Fitting a nanobody to an Aeromonas regulator

The surface this nanobody covers is mostly hydrophobic: a valine-rich strand, the helix beside it and some nearby loops. The target is a regulator from Aeromonas.

Target sequence: MSANNITIKIATIATPFETYCSEHRVAKGTARKMLHDGRLTAMPRNKANDNIMINMVAETVKAVESANLKNVVIVVG

Starting nanobody: QVQLQESGGGLVQAGGSLRLSCAASGNISSNGTMGWYRQAPGKEREFVAAIYSRRILAYADSVKGRFTISRDNAKNTVYLQMNSLKPEDTAVYYCASDYGEYWGQGTQVTVSS

Here is the predicted structure of the unmutated complex.
């Protein structure tokens, strides 16, 4: 059809674990299992920030792939 | 074990271009996510770009249109073409894989006025 770039804008690269769970209605125990088995992706860890931060780019990519969308550009910020 | 090796950093004048490379070795999937982060002095590390496949790309808004991420799956290497460089792009650039589980040592990019 047209040029085949889909642009998805997301506000932030990272969301705190508890915020993610509440906004997505996922029990904390379930979300922890998903982190352990790779179904949910966290941001890189460093000593200055011990809190778990969910990688929203990674979660968006997974959604894009499961929806079989092609030629997607994600813009953060 | 996965090892990441960045190269291509250096000193460049504003308006110039640089191409960063990140070669991955070890037991990493060729379709794994690879990306770039940067950290300027006194600032937190920030996202720059990532590639999951040749058809799904991600960019920070501040670099979209100037930077291009690409991947050579045969070489397990990811590139960051940086055009129209600004002094604000000065930072240590880090390659990351598997959504940041593995990091390189960083390569310095310095953009002078």

Residues are numbered sequentially along each chain, without an antibody numbering scheme. All structures and outcomes here are computed, and no experiment backs them. Each round mutates the incumbent, the best design so far.

Q: Binder Tyr59, in CDR2, rests on target Val73 and pairs its backbone with Ile74 and Val76. What does tyrosine 59 to asparagine do?

A: The variant is inferior by the score and is dropped. It has no reliable pose, but a small polar side chain probably suits this greasy strand poorly.

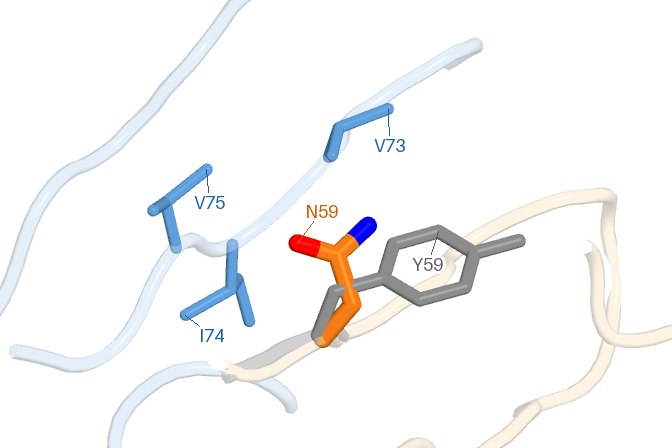
Tyrosine 59 to asparagine near target Val73, Ile74 and Val75, with the old side chain gray, the new one orange and target residues blue. Each close-up shows one of several predicted models, with close polar atoms joined by dashes; some don't hold up in repeat predictions, and the text doesn't count them.

Q: What about tyrosine 59 to leucine, at that same contact with target Val73?

A: The score is about level, so tyrosine stays. Leucine keeps the backbone bonds but leaves Val73, which binder Leu57 now covers, perhaps in compensation.

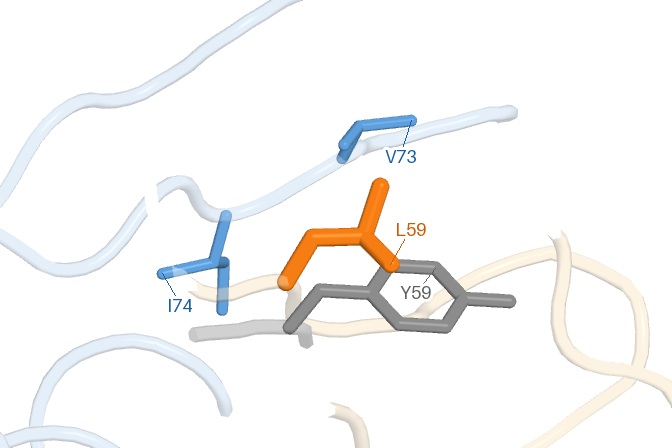
Tyrosine 59 to leucine near target Val73 and Ile74.

Q: In CDR3, binder Tyr99 touches target Ala58, and binder Gly100 grazes target Pro44. How do tyrosine 99 to glutamate and glycine 100 to phenylalanine fare together?

A: The model finds binding about as likely, and neither is kept. Glu99 hardly reaches the target, while Phe100 meets its Ile13 and Met43, so loss and gain may cancel.

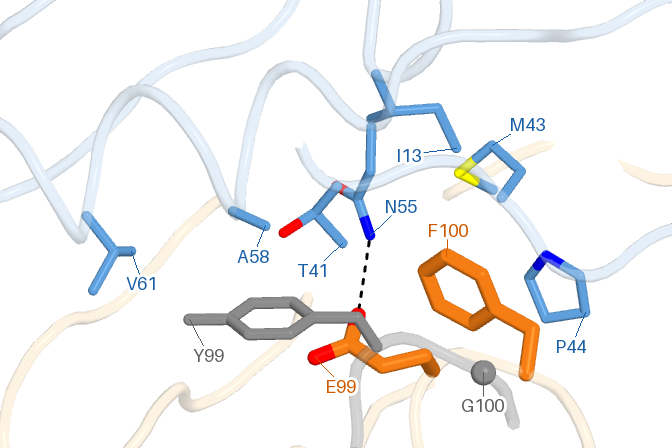
Tyrosine 99 to glutamate and glycine 100 to phenylalanine near target Ile13, Met43, Pro44 and Ala58.

Q: What happens with tyrosine 99 to asparagine, replacing the ring against target Ala58?

A: The score barely moves, and the incumbent holds. Asn99 only brushes target Pro44, suggesting that the tyrosine contributes little.

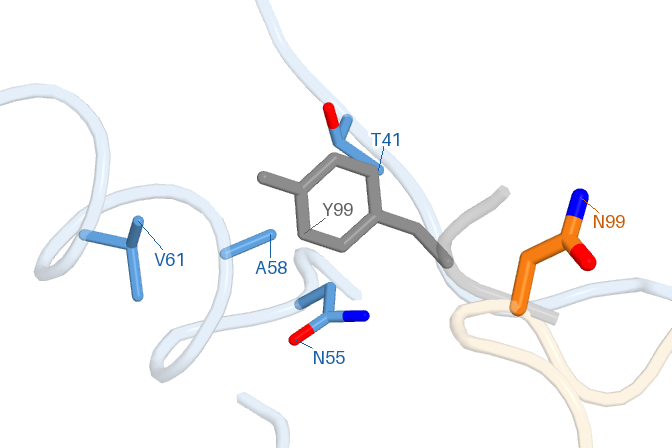
Tyrosine 99 to asparagine near target Thr41, Asn55, Ala58 and Val61.

Q: Binder Arg55 lies against target Asn71 and the like-charged Lys70, and bonds to the Val72 backbone. Binder Leu57 pairs with Val72 and Ile74. What follows from arginine 55 to phenylalanine with leucine 57 to phenylalanine?

A: By the model, this variant is less likely to bind, and it is discarded. No dependable pose emerges. Either ring might crowd the strand pairing, outweighing any relief of charge repulsion.

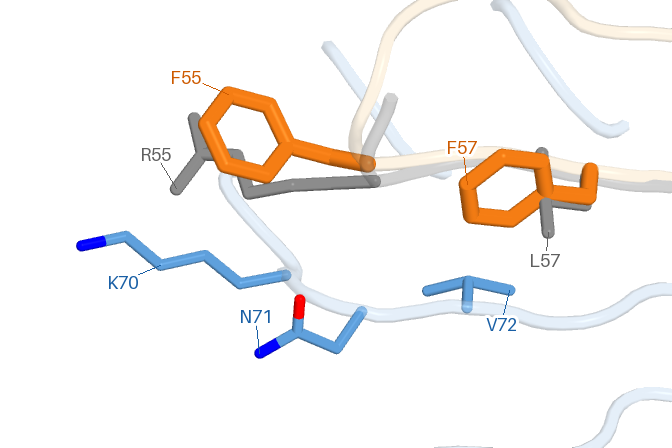
Arginine 55 and leucine 57 to phenylalanine, overlaid on the earlier pose near target Lys70, Asn71 and Val72.

Q: Binder Ala58 touches target Ile74, and binder Tyr99 sits on the target's own Ala58. What comes of alanine 58 to threonine plus tyrosine 99 to tryptophan?

A: The pair is far superior by the score and becomes the incumbent. Thr58 touches target Val57 as well as Ile74, and Trp99 spreads over Met43, Asn55 and Val57. Both plausibly bury more hydrophobic surface, though this round cannot divide the credit.

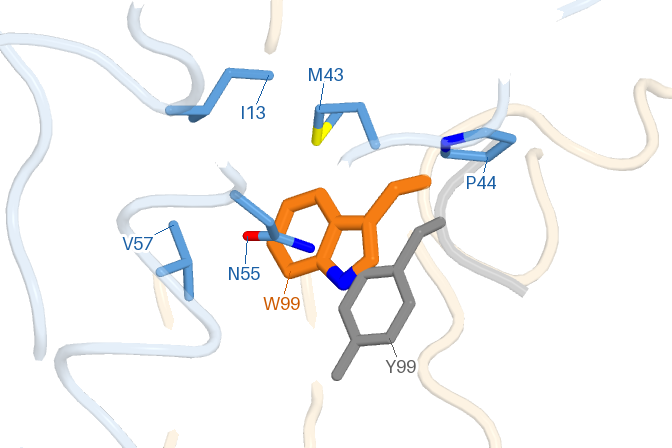
Tyrosine 99 to tryptophan near target Met43, Asn55 and Val57, with the old binder overlaid on the new pose.

Q: Binder Leu57 pairs with target Val72 and Ile74, while binder Thr58 contacts target Val57 and Ile74. How does leucine 57 to valine do alongside threonine 58 to alanine?

A: It is inferior by the score, so both are dropped. The new valine keeps the backbone bonds and adds target Val73, but the alanine loses target Val57. That loss may matter, although either mutation could be responsible.

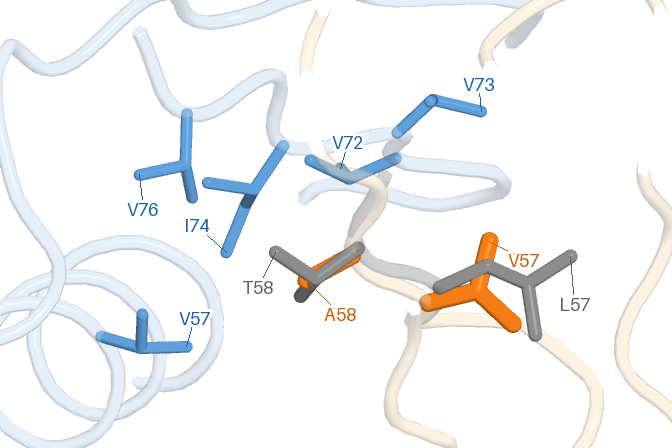
Leucine 57 to valine and threonine 58 to alanine near target Val57, Val73 and Ile74.

Q: Binder Tyr52 now leans on target Val61 and Glu65, hydrogen bonding to the latter, and binder Ile56 touches Val61. What about tyrosine 52 to phenylalanine with isoleucine 56 to threonine?

A: The model rates this variant much less likely to bind, and the incumbent stays. Its pose is uncertain, but phenylalanine lacks the hydroxyl that reaches Glu65, a possible cause.

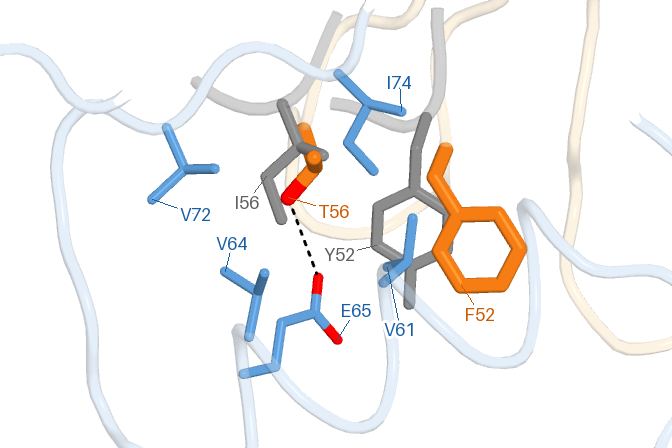
Tyrosine 52 to phenylalanine and isoleucine 56 to threonine near target Val61, Val64 and Glu65.

Q: Starting from those same contacts with target Val61 and Glu65, what does tyrosine 52 to serine do with isoleucine 56 to threonine?

A: This design is superior by the score and takes over. Both new hydroxyls bond to Glu65, Thr56 still touches Val61, and binder Arg54 settles against Glu65, although the backbone bonds to target Val72 disappear. Only position 52 differs from the previous variant, which suggests that a hydroxyl there suits the glutamate.

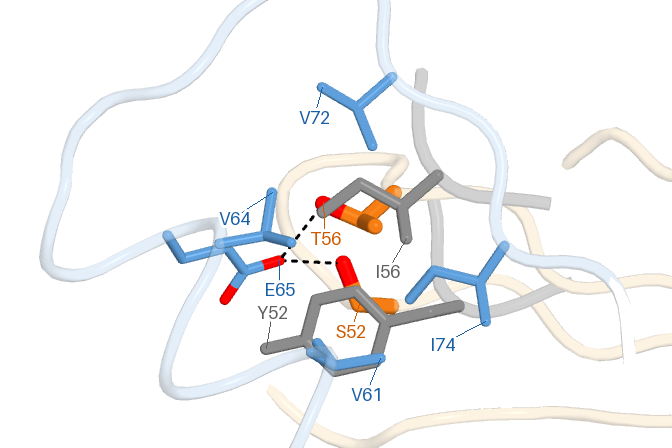
Tyrosine 52 to serine and isoleucine 56 to threonine near target Val61, Glu65 and Val72.

Q: Binder Thr58 sits against target Val57 and Ile74, and binder Tyr59 covers Val73 while pairing with the strand. Where do threonine 58 to serine and tyrosine 59 to isoleucine lead?

A: To a variant far inferior by the score, which is set aside. The model cannot place it reliably. Losing threonine's methyl group or tyrosine's ring could each thin the packing.

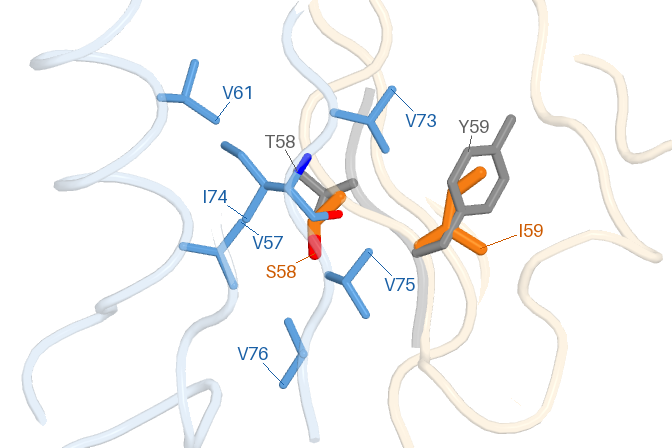
Threonine 58 to serine and tyrosine 59 to isoleucine, overlaid on the earlier pose near target Val57, Val73 and Ile74.

Q: Binder Arg54 lies against target Glu65, and binder Thr58 against target Val57 and Ile74. What is the effect of arginine 54 to isoleucine with threonine 58 to valine?

A: Binding becomes much less likely, by the model, and neither is kept. Both new residues touch the same partners, so contacts alone do not explain it. Losing a positive charge beside Glu65, or the threonine hydroxyl, may be the cost.

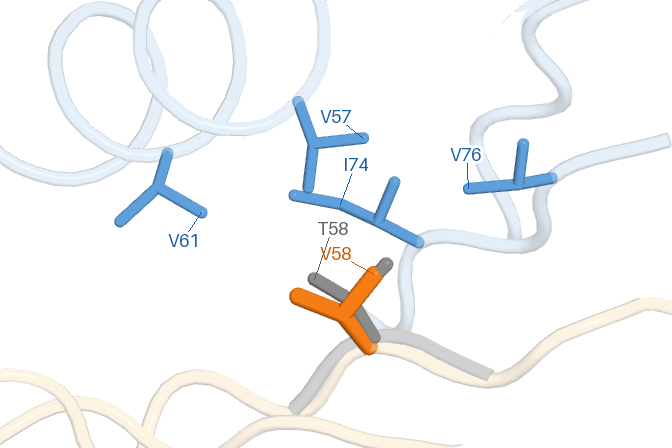
Threonine 58 to valine near target Val57, Val61 and Ile74.

Q: Binder Tyr59 covers target Val73, while binder Asp98 just skims Pro44. How do tyrosine 59 to threonine and aspartate 98 to tyrosine fare?

A: The result is far inferior by the score, leaving the incumbent in place. Thr59 keeps the backbone bonds but loses Val73, and Tyr98 makes only glancing contacts. As with asparagine, a small polar residue may serve position 59 badly, though Tyr98 could share the blame.

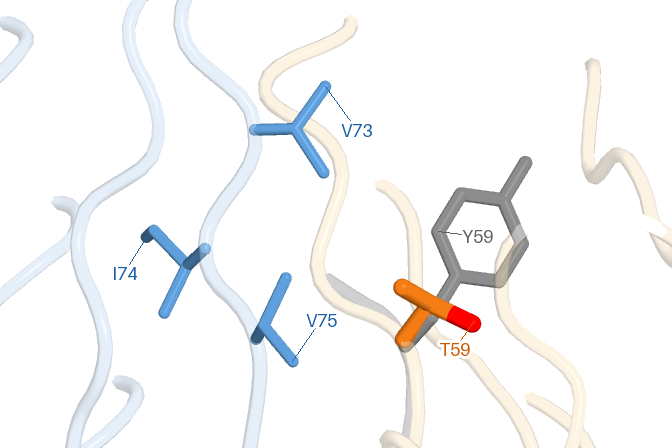
Tyrosine 59 to threonine near target Val73, Ile74 and Val75.

Q: Binder Gly100 scarcely reaches target Pro44. What does glycine 100 to tryptophan do?

A: The variant is more likely to bind, by the model, and becomes the incumbent. Trp100 lies on target Met43 and Pro44, probably covering hydrophobic surface that glycine leaves open. Binder Trp99 trades target Asn55 for Val61, and framework Tyr37 picks up target Ile13.

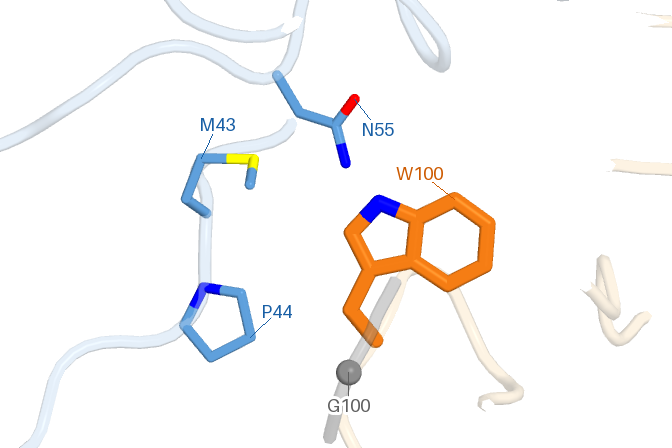
Glycine 100 to tryptophan near target Met43, Pro44 and Asn55.

Q: Binder Thr56 touches target Val61 and bonds to Glu65, and binder Leu57 pairs with Ile74. What comes of threonine 56 to asparagine with leucine 57 to valine?

A: By the score it is far inferior, and it is dropped. No trustworthy pose results. Asparagine may fit Val61 less well, but the valine, present in an earlier setback, is also suspect.

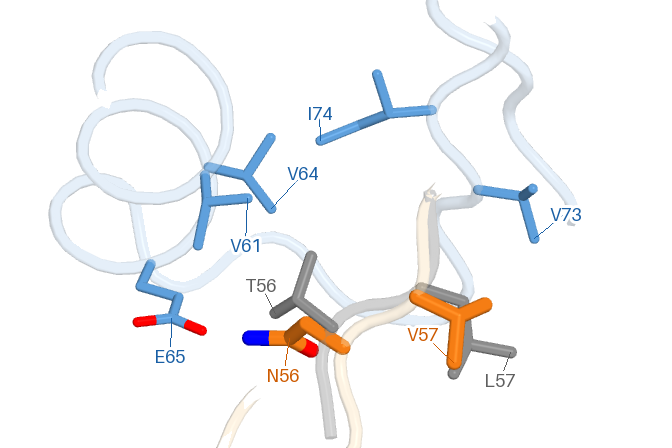
Threonine 56 to asparagine and leucine 57 to valine, overlaid on the earlier pose near target Val61, Glu65 and Ile74.

Q: Binder Ser52 bonds to target Glu65, and binder Leu57 to the Ile74 backbone. What about serine 52 to valine with leucine 57 to phenylalanine?

A: The model finds binding far less likely, so the incumbent remains. The pose is unresolved. Valine's side chain cannot hydrogen bond to Glu65, and the ring may crowd the strand, but their effects cannot be separated.

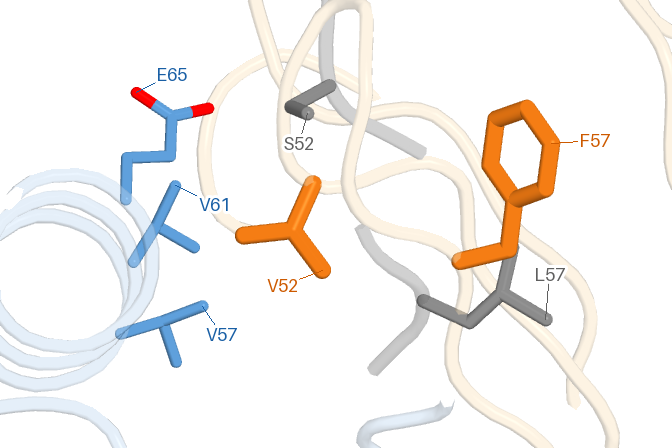
Serine 52 to valine and leucine 57 to phenylalanine near target Val57, Val61 and Glu65.

Q: What does serine 52 to aspartate do, where the binder's hydroxyl bonds to target Glu65?

A: It is far inferior by the score and is rejected. Asp52 touches target Val61 but puts a negative charge beside Glu65, probably exchanging a hydrogen bond for repulsion.

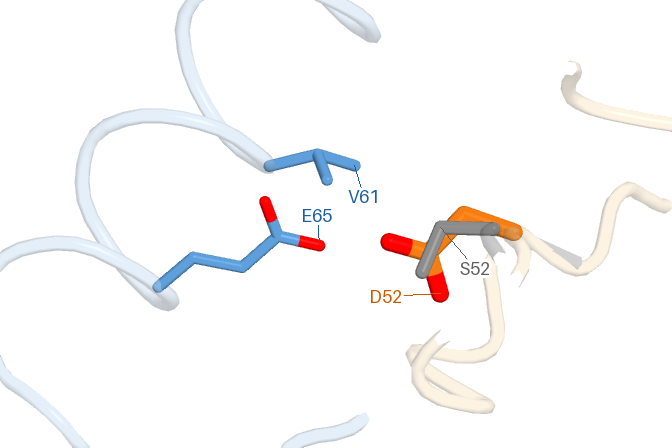
Serine 52 to aspartate near target Val61 and Glu65.

The best design carries Ser52, Thr56, Thr58, Trp99 and Trp100. It is far superior to the start by the score, and its interface is predicted with confidence.

Final nanobody: QVQLQESGGGLVQAGGSLRLSCAASGNISSNGTMGWYRQAPGKEREFVAAISSRRTLTYADSVKGRFTISRDNAKNTVYLQMNSLKPEDTAVYYCASDWWEYWGQGTQVTVSS

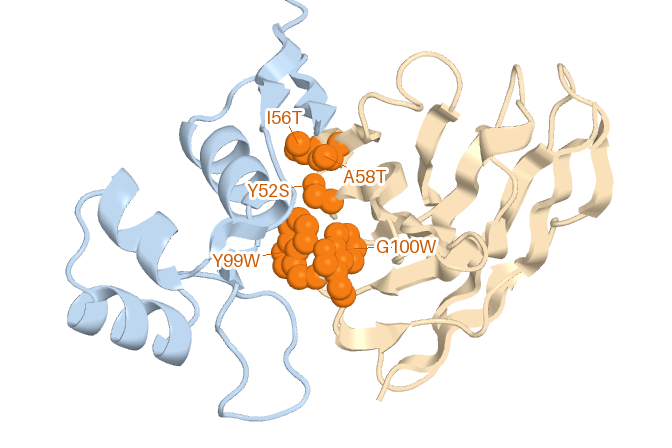
The final complex, with the target pale blue, the binder pale orange and side chains that differ from the start as orange spheres.

The predictions favor a binder that pairs its backbone with target Ile74 and Val76, through positions 57, 59 and 61, and covers the surrounding hydrophobic surface. That means leucine at binder position 57, tyrosine or perhaps leucine at 59, and threonine at 58 against target Val57 and Ile74. Tryptophans at 99 and 100 cover target Val57, Val61, Met43 and Pro44, while framework Tyr37 and Phe47 meet Ile13.

Target Glu65 appears to want hydrogen bond donors, here binder Ser52 and Thr56, with Arg54 alongside. The clearest things to avoid are a negative charge at binder position 52 and asparagine at 59. Hydrophobic replacements at 52 or 54, and substitutions for Leu57 or Thr58, also look unfavorable, though they are tested only in pairs.